The surface that the binder covers is mostly helical, with adjoining loops and a short stretch of strand. It belongs to our target, a PIN domain-containing protein from Candidatus Amesbacteria. The binder is a nanobody, whose framework carries the loops CDR1, CDR2 and CDR3.

Target sequence: MNLVVDASVVLAVLLGEKENSKVVLTLAKAESLLSPMIIFYEVLNGLKYGVTRKRLIKEEAGEAWEKFRELGIEMIEQEGEAEAIFELACDRNISVYDAAYIVLAKKFKCQLLSLDKRLAELV

Starting nanobody: EVQLVESGGGLVEAGGSLRLSCVASGLRFSLFTMAWFRQVPGQEREFVSHIGWYNDSTYYADSVKGRFTISRDNAKNAMYLQMNELKPDDTAVYYCAALVLYDGPAIRPDEYDFWGQGTQVTVSS

Residues are numbered sequentially along each chain, not by an antibody convention. Every structure here, and every verdict that binding rises, falls or holds, is computed rather than measured. Each variant is built on, and compared with, the best design so far, called the reference.

Problem: The starting nanobody has no reliable placement on the target, so its residues have no contacts we can trust. What does R28W/L31Y/L101V/D113E do, with edits in CDR1 and CDR3?

Solution: Computed binding goes down. With extra aromatic rings in CDR1, the placement is still uncertain, and no single edit can be blamed.

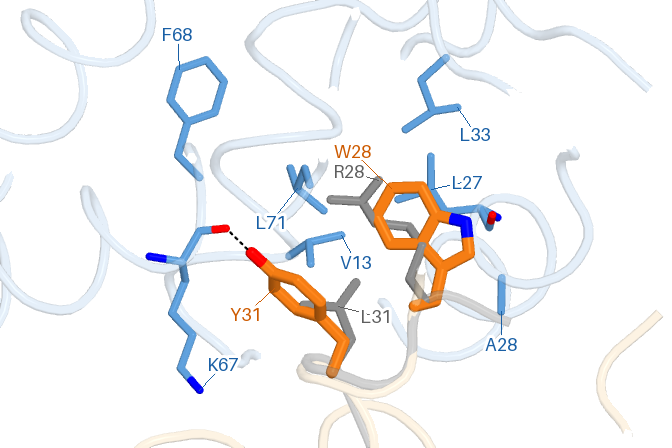
R28W and L31Y near target Val13, Ala28 and Leu71, with the old binder laid onto the new pose, old side chains gray, new ones orange and target residues blue. Dashes in these pictures mark polar contacts in a single prediction; the discussion ignores those that don't recur across predictions.

Problem: L27V/R28Q/D103W/F114V removes a charge from each of CDR1 and CDR3, adds a tryptophan and shrinks two hydrophobic side chains. How does it compare with the start?

Solution: It scores below the start. No dependable interface emerges to tell us why.

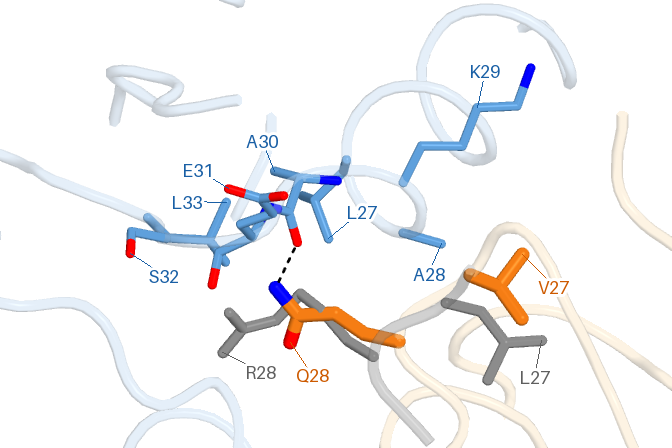
R28Q and L27V beside the target stretch from Leu27 to Leu33.

Problem: S30F/L101Y/D103S/D113L adds a ring to each of those loops and removes two acidic groups from CDR3. What should we expect?

Solution: Predicted binding is about the same, and the nanobody's position remains unsettled. The edits may be neutral or may offset one another; none is kept.

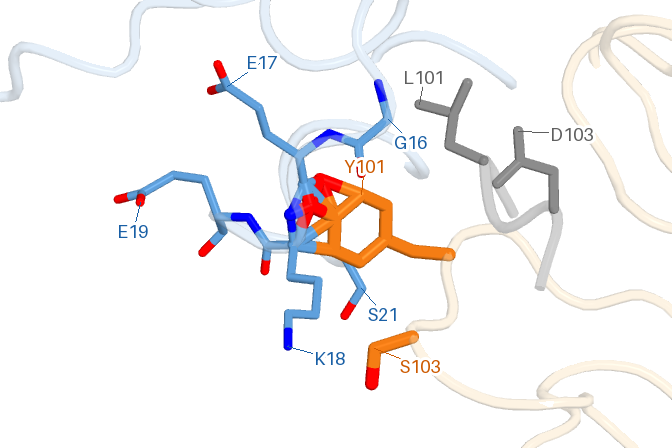
L101Y and D103S near target Gly16, Lys18 and Ser21, with the old binder superposed on the new pose.

Problem: G52R/L101Y/A106S/I107P replaces a flexible CDR2 glycine with arginine and puts tyrosine, serine and proline in CDR3. Which way does binding move?

Solution: The calculation disfavors this variant. Losing glycine and gaining proline could restrict loop shapes, but without a trustworthy complex that is a guess.

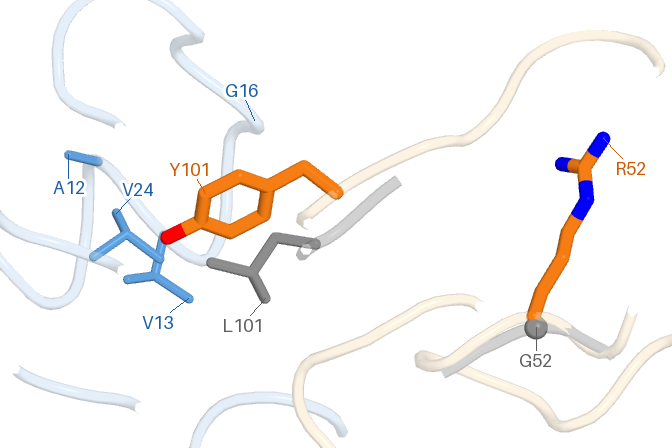
L101Y and G52R near target Ala12, Val13, Gly16 and Val24, with the old binder overlaid on the new pose.

Problem: F32Y adds just a hydroxyl to a CDR1 ring. Does that matter?

Solution: It is predicted to diminish binding. A hydroxyl can be costly to bury, though we have no firm contacts to show whether that applies here.

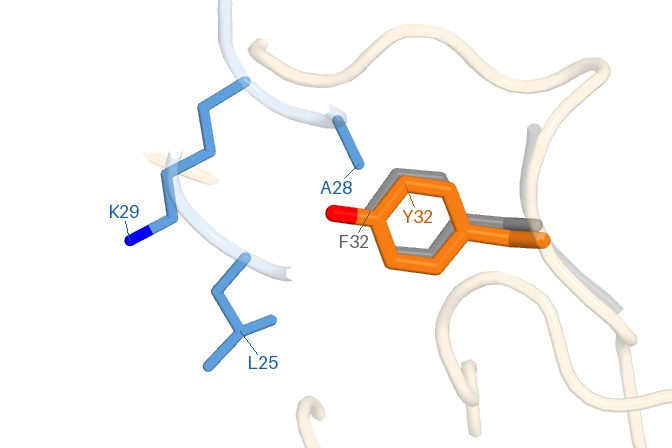
F32Y with target Leu25, Ala28 and Lys29.

Problem: What about L27F/R28Y/L101F/D113A, which introduces three aromatic side chains and trims an aspartate to alanine?

Solution: This variant scores below the reference. Its orientation on the target is unresolved, leaving the cause open.

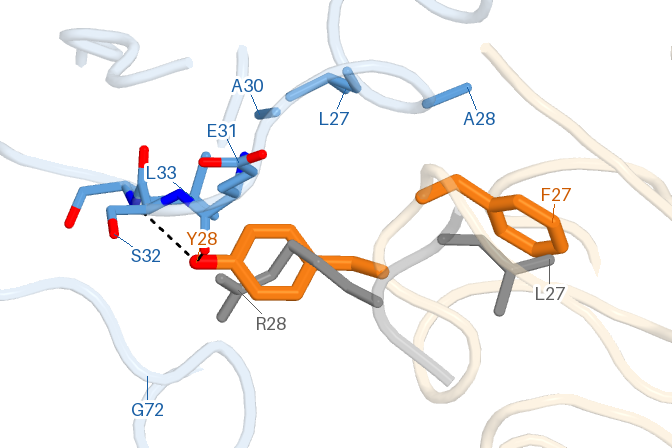
R28Y and L27F near target Leu27, Ala28, Ala30 and Leu33.

Problem: L27P/L31F/V100L/D103E places proline and phenylalanine in CDR1 and lengthens two CDR3 side chains. What follows?

Solution: Computed binding falls, with no reliable contacts to explain it. The start is still the reference.

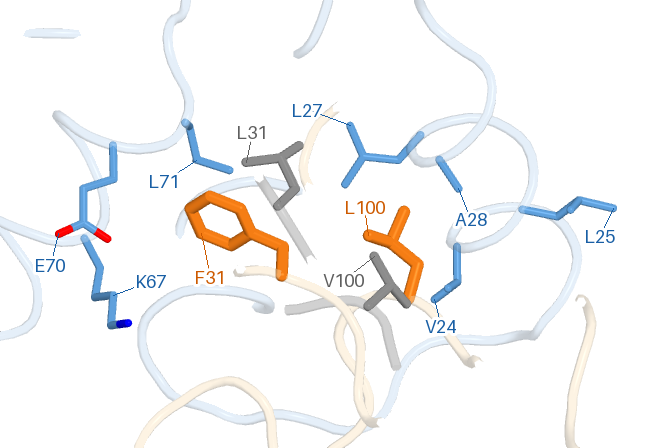
L31F and V100L with target Val24, Leu25, Ala28 and Leu71.

Problem: S30M exchanges a small polar CDR1 residue, with no established contacts, for a long, flexible, nonpolar one. How does it fare?

Solution: The calculation favors it, and S30M enters the reference. The nanobody now has a defined placement, with its Met30 against target Glu70 and Leu71. Methionine probably reaches the leucine and the nonpolar stem of the glutamate, helping to seat CDR1 on this helix.

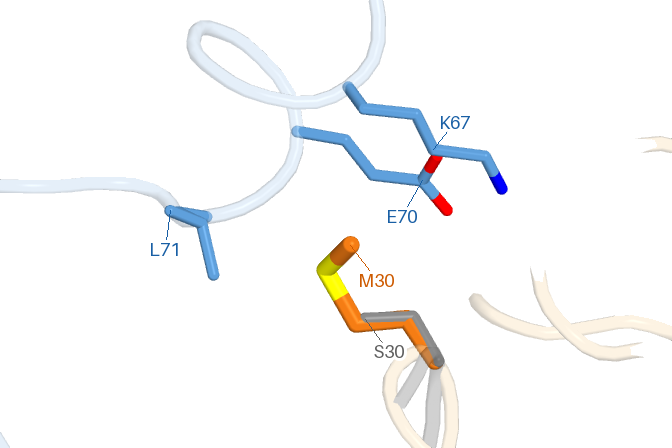
S30M near target Lys67, Glu70 and Leu71, with the old binder superposed on the new pose.

Problem: Binder Met30 rests on target Glu70 and Leu71. What happens with M30I, which is also hydrophobic but branches near the backbone?

Solution: Computed binding goes down, so methionine stays. Ile30 touches Glu70 but misses Leu71. Binder Trp53 gains packing on target Lys67, while framework Asn74 loses its hydrogen bond to target Glu70. Reach and shape seem to matter beyond hydrophobicity alone.

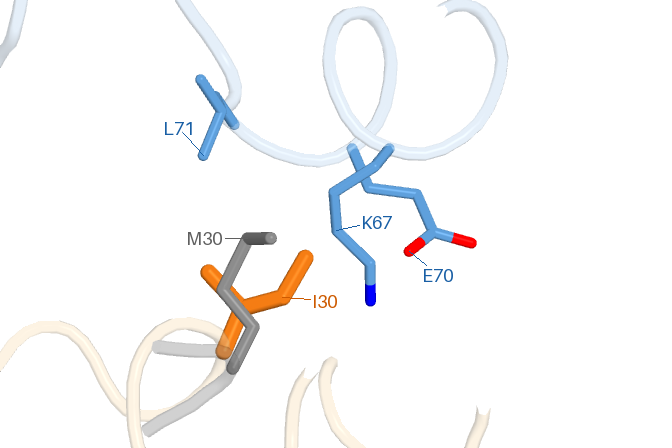
M30I with target Lys67, Glu70 and Leu71.

Problem: Binder Arg28 lies against target Ala28 and Leu33, hydrogen-bonds to the backbone of Ala30 and Leu71, and pairs its own backbone with that of Ala28. What does R28W do?

Solution: It is predicted to diminish binding sharply, and the nanobody no longer has a dependable placement. Tryptophan offers a broad surface, but probably cannot replace the spread of hydrogen-bond donors that arginine presents to backbone carbonyls. Arg28 stays.

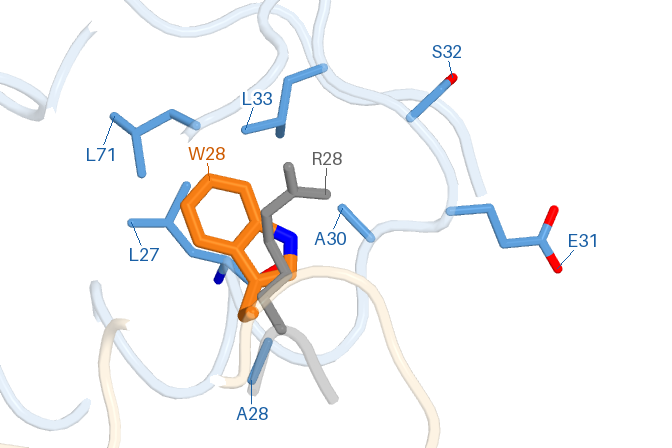
R28W among target Ala28, Ala30, Leu33 and Leu71.

Problem: In CDR3, Val100 contacts target Val24 and Leu25. What comes of adding a carbon with V100L?

Solution: The variant scores above the reference and replaces it. Leu100 meets the same nonpolar pair, perhaps fitting more closely. Elsewhere, binder Tyr54 gains target Glu63, while binder Leu31 and Leu101 lose target Leu27 and Val13, respectively. V100L appeared earlier in a disfavored group, before Met30 was present, so a group's verdict need not apply to each member.

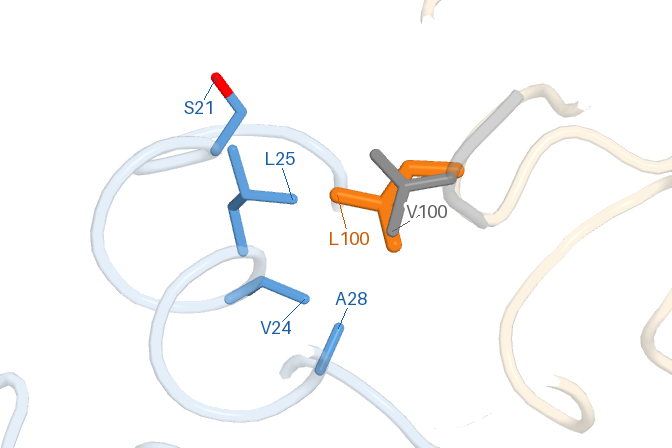
V100L beside target Ser21, Val24, Leu25 and Ala28.

Problem: In CDR2, Tyr54 leans on target Glu63 and Lys67, hydrogen-bonds to the backbone of Ala64, and bonds to Lys67 through its own backbone. What if Y54F removes its hydroxyl?

Solution: Computed binding goes up, and Y54F joins S30M and V100L. Phe54 lacks those hydrogen bonds but lies against Glu63, Ala64 and Lys67. Binder Met30, Leu101 and Tyr102 also pick up target Lys67, Val13 and Lys18, respectively. The hydroxyl's bond may not have repaid the cost of shedding water, or the gain may come from these wider adjustments.

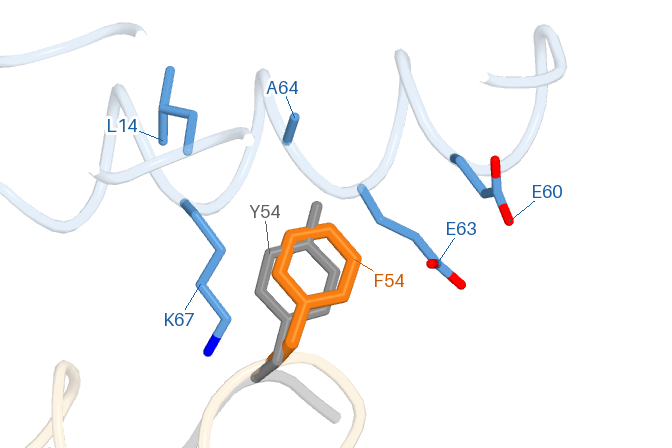
Y54F with target Glu63, Ala64 and Lys67.

Problem: Binder Met30 now spans target Lys67, Glu70 and Leu71. With Leu100 and Phe54 in the nanobody, what is the effect of the reversal M30S?

Solution: It scores far below the reference. Ser30 only grazes Lys67, and binder Asn74 loses its bond to Glu70, although binder Arg28 gains packing on target Leu27. Serine appears too short to cover this patch, and the other retained edits do not make up for it.

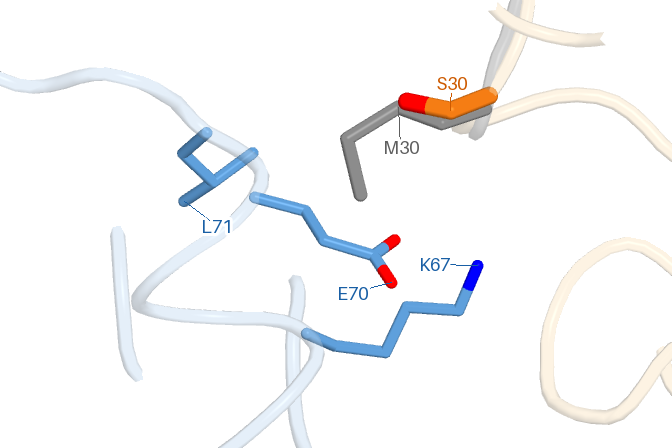
M30S facing target Lys67, Glu70 and Leu71.

Problem: Binder Arg28 bonds to the target backbone, Met30 and Phe54 lie along the helix bearing target Lys67, and binder Leu101 touches target Val13 and Val24. How does R28I/M30W/F54I/L101E compare?

Solution: The calculation strongly disfavors it, and the placement becomes uncertain. Losing Arg28 and Met30 is a plausible cause, given the single edits at those positions, but we cannot apportion the effect.

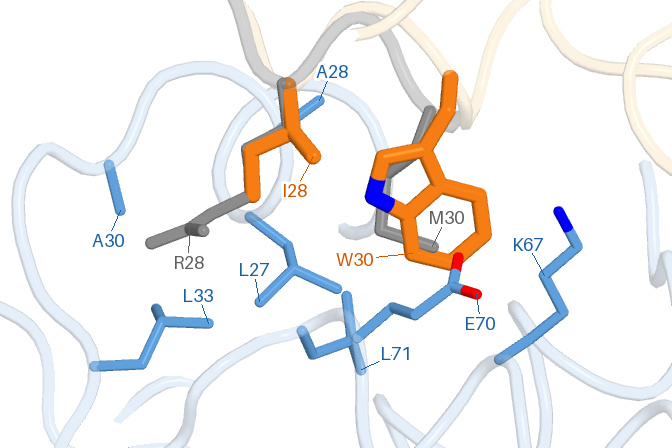
R28I and M30W with target Ala28, Leu33, Lys67, Glu70 and Leu71.

Problem: In N55D/L101Q/I107A/D113N, only binder Leu101 starts with steady contacts, on target Val13 and Val24. What happens when it turns polar alongside the other three edits?

Solution: The combination is predicted to boost binding, and all four edits are carried forward. Gln101 hydrogen-bonds to the backbone of Val13, while the other edited residues still make no lasting contact. Binder Leu31 gains target Val13 and binder Leu100 gains Ser21; binder Trp53 and Tyr102 lose Val13 and Lys18, respectively. Glutamine's amide may suit an accessible backbone group, but no variant isolates its contribution.

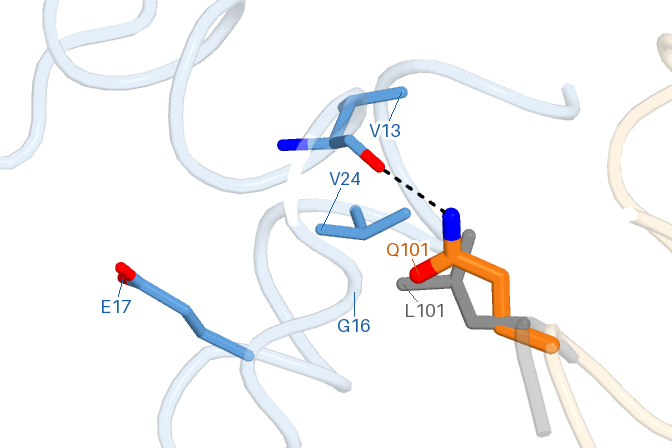
L101Q near target Val13, Gly16, Glu17 and Val24.

Problem: Binder Phe54 now sits against target Glu63 and Lys67, with a hydrogen bond from its backbone to Lys67. What does F54D, a small acid in place of the ring, do?

Solution: Computed binding holds roughly level, and the reference keeps Phe54. Asp54 retains the packing and backbone bond with Lys67 and adds a salt bridge to it, but loses Glu63. Binder Trp53 trades its backbone bond to Lys67 for packing. The charge pair plausibly compensates for the missing ring.

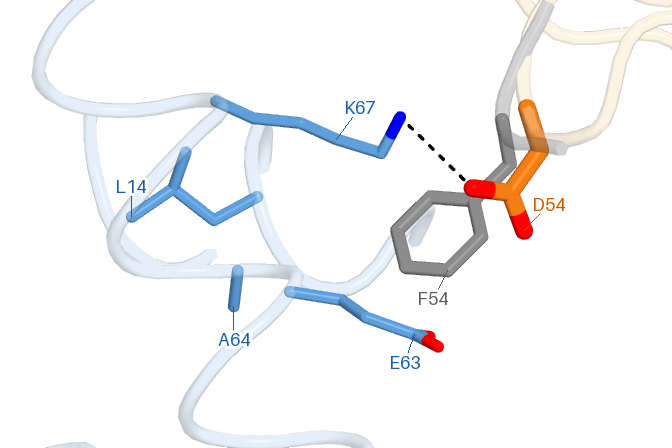
F54D with target Leu14, Glu63, Ala64 and Lys67.

Problem: Binder Leu27 just brushes target Ala28, and binder Met30 covers Lys67, Glu70 and Leu71. Binder Phe32 meets target Leu25 and Ala28, and binder Leu100 meets Ser21, Val24 and Leu25. Where does L27M/M30K/F32L/L100H land?

Solution: Computed binding drops steeply, and no reliable placement remains. Lysine and histidine bring charge or polarity to largely nonpolar contacts, and leucine offers less surface than phenylalanine. Any of these could contribute.

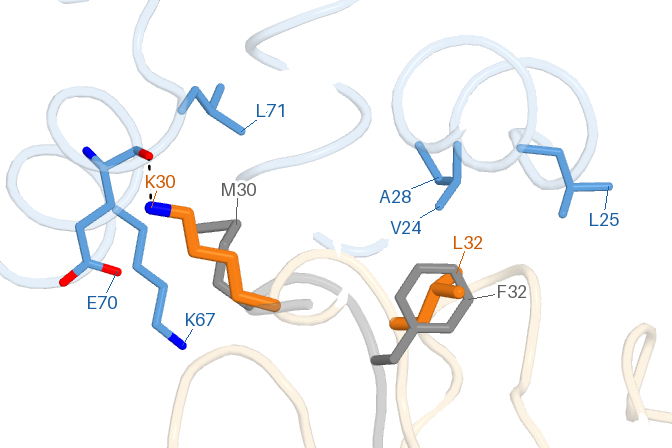
M30K and F32L with target Leu25, Ala28, Lys67, Glu70 and Leu71.

The best design overall carries S30M/Y54F/N55D/V100L/L101Q/I107A/D113N. It scores far above the start, and its interface is predicted with confidence.

Final nanobody: EVQLVESGGGLVEAGGSLRLSCVASGLRFMLFTMAWFRQVPGQEREFVSHIGWFDDSTYYADSVKGRFTISRDNAKNAMYLQMNELKPDDTAVYYCAALLQYDGPAARPDEYNFWGQGTQVTVSS

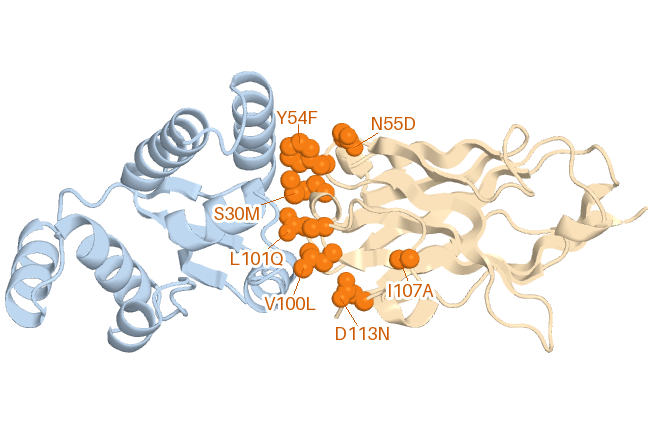
The whole final complex, with the target pale blue, the binder pale orange and side chains that differ from the start as orange spheres.

What, then, does this target want from a binder? The predictions favor a CDR1 anchored by arginine at 28 and methionine at 30. Arg28 supplies hydrogen bonds to the target backbone at Leu27, Ala28, Ala30 and Leu71. Met30 lays a long, unbranched, nonpolar chain across target Lys67, Glu70 and Leu71, while framework Asn74 bonds to Glu70.

They also favor hydrophobic cover for the target helix bearing Val24, Leu25 and Ala28, supplied by binder Leu31, Phe32 and Leu100, with leucine preferred to valine at 100. Binder position 54 is more tolerant: phenylalanine is preferred to tyrosine, and an aspartate paired with target Lys67 does about as well as phenylalanine. Glutamine at 101 can reach the backbone of target Val13, though it is favored only as part of a group.

The clearest things to avoid, by these predictions, are tryptophan in place of Arg28 and serine or isoleucine in place of Met30. With less certainty, they also argue against putting charged or polar side chains at binder positions 30 and 100, and against scattering aromatic rings through the loops without a defined surface for them to meet.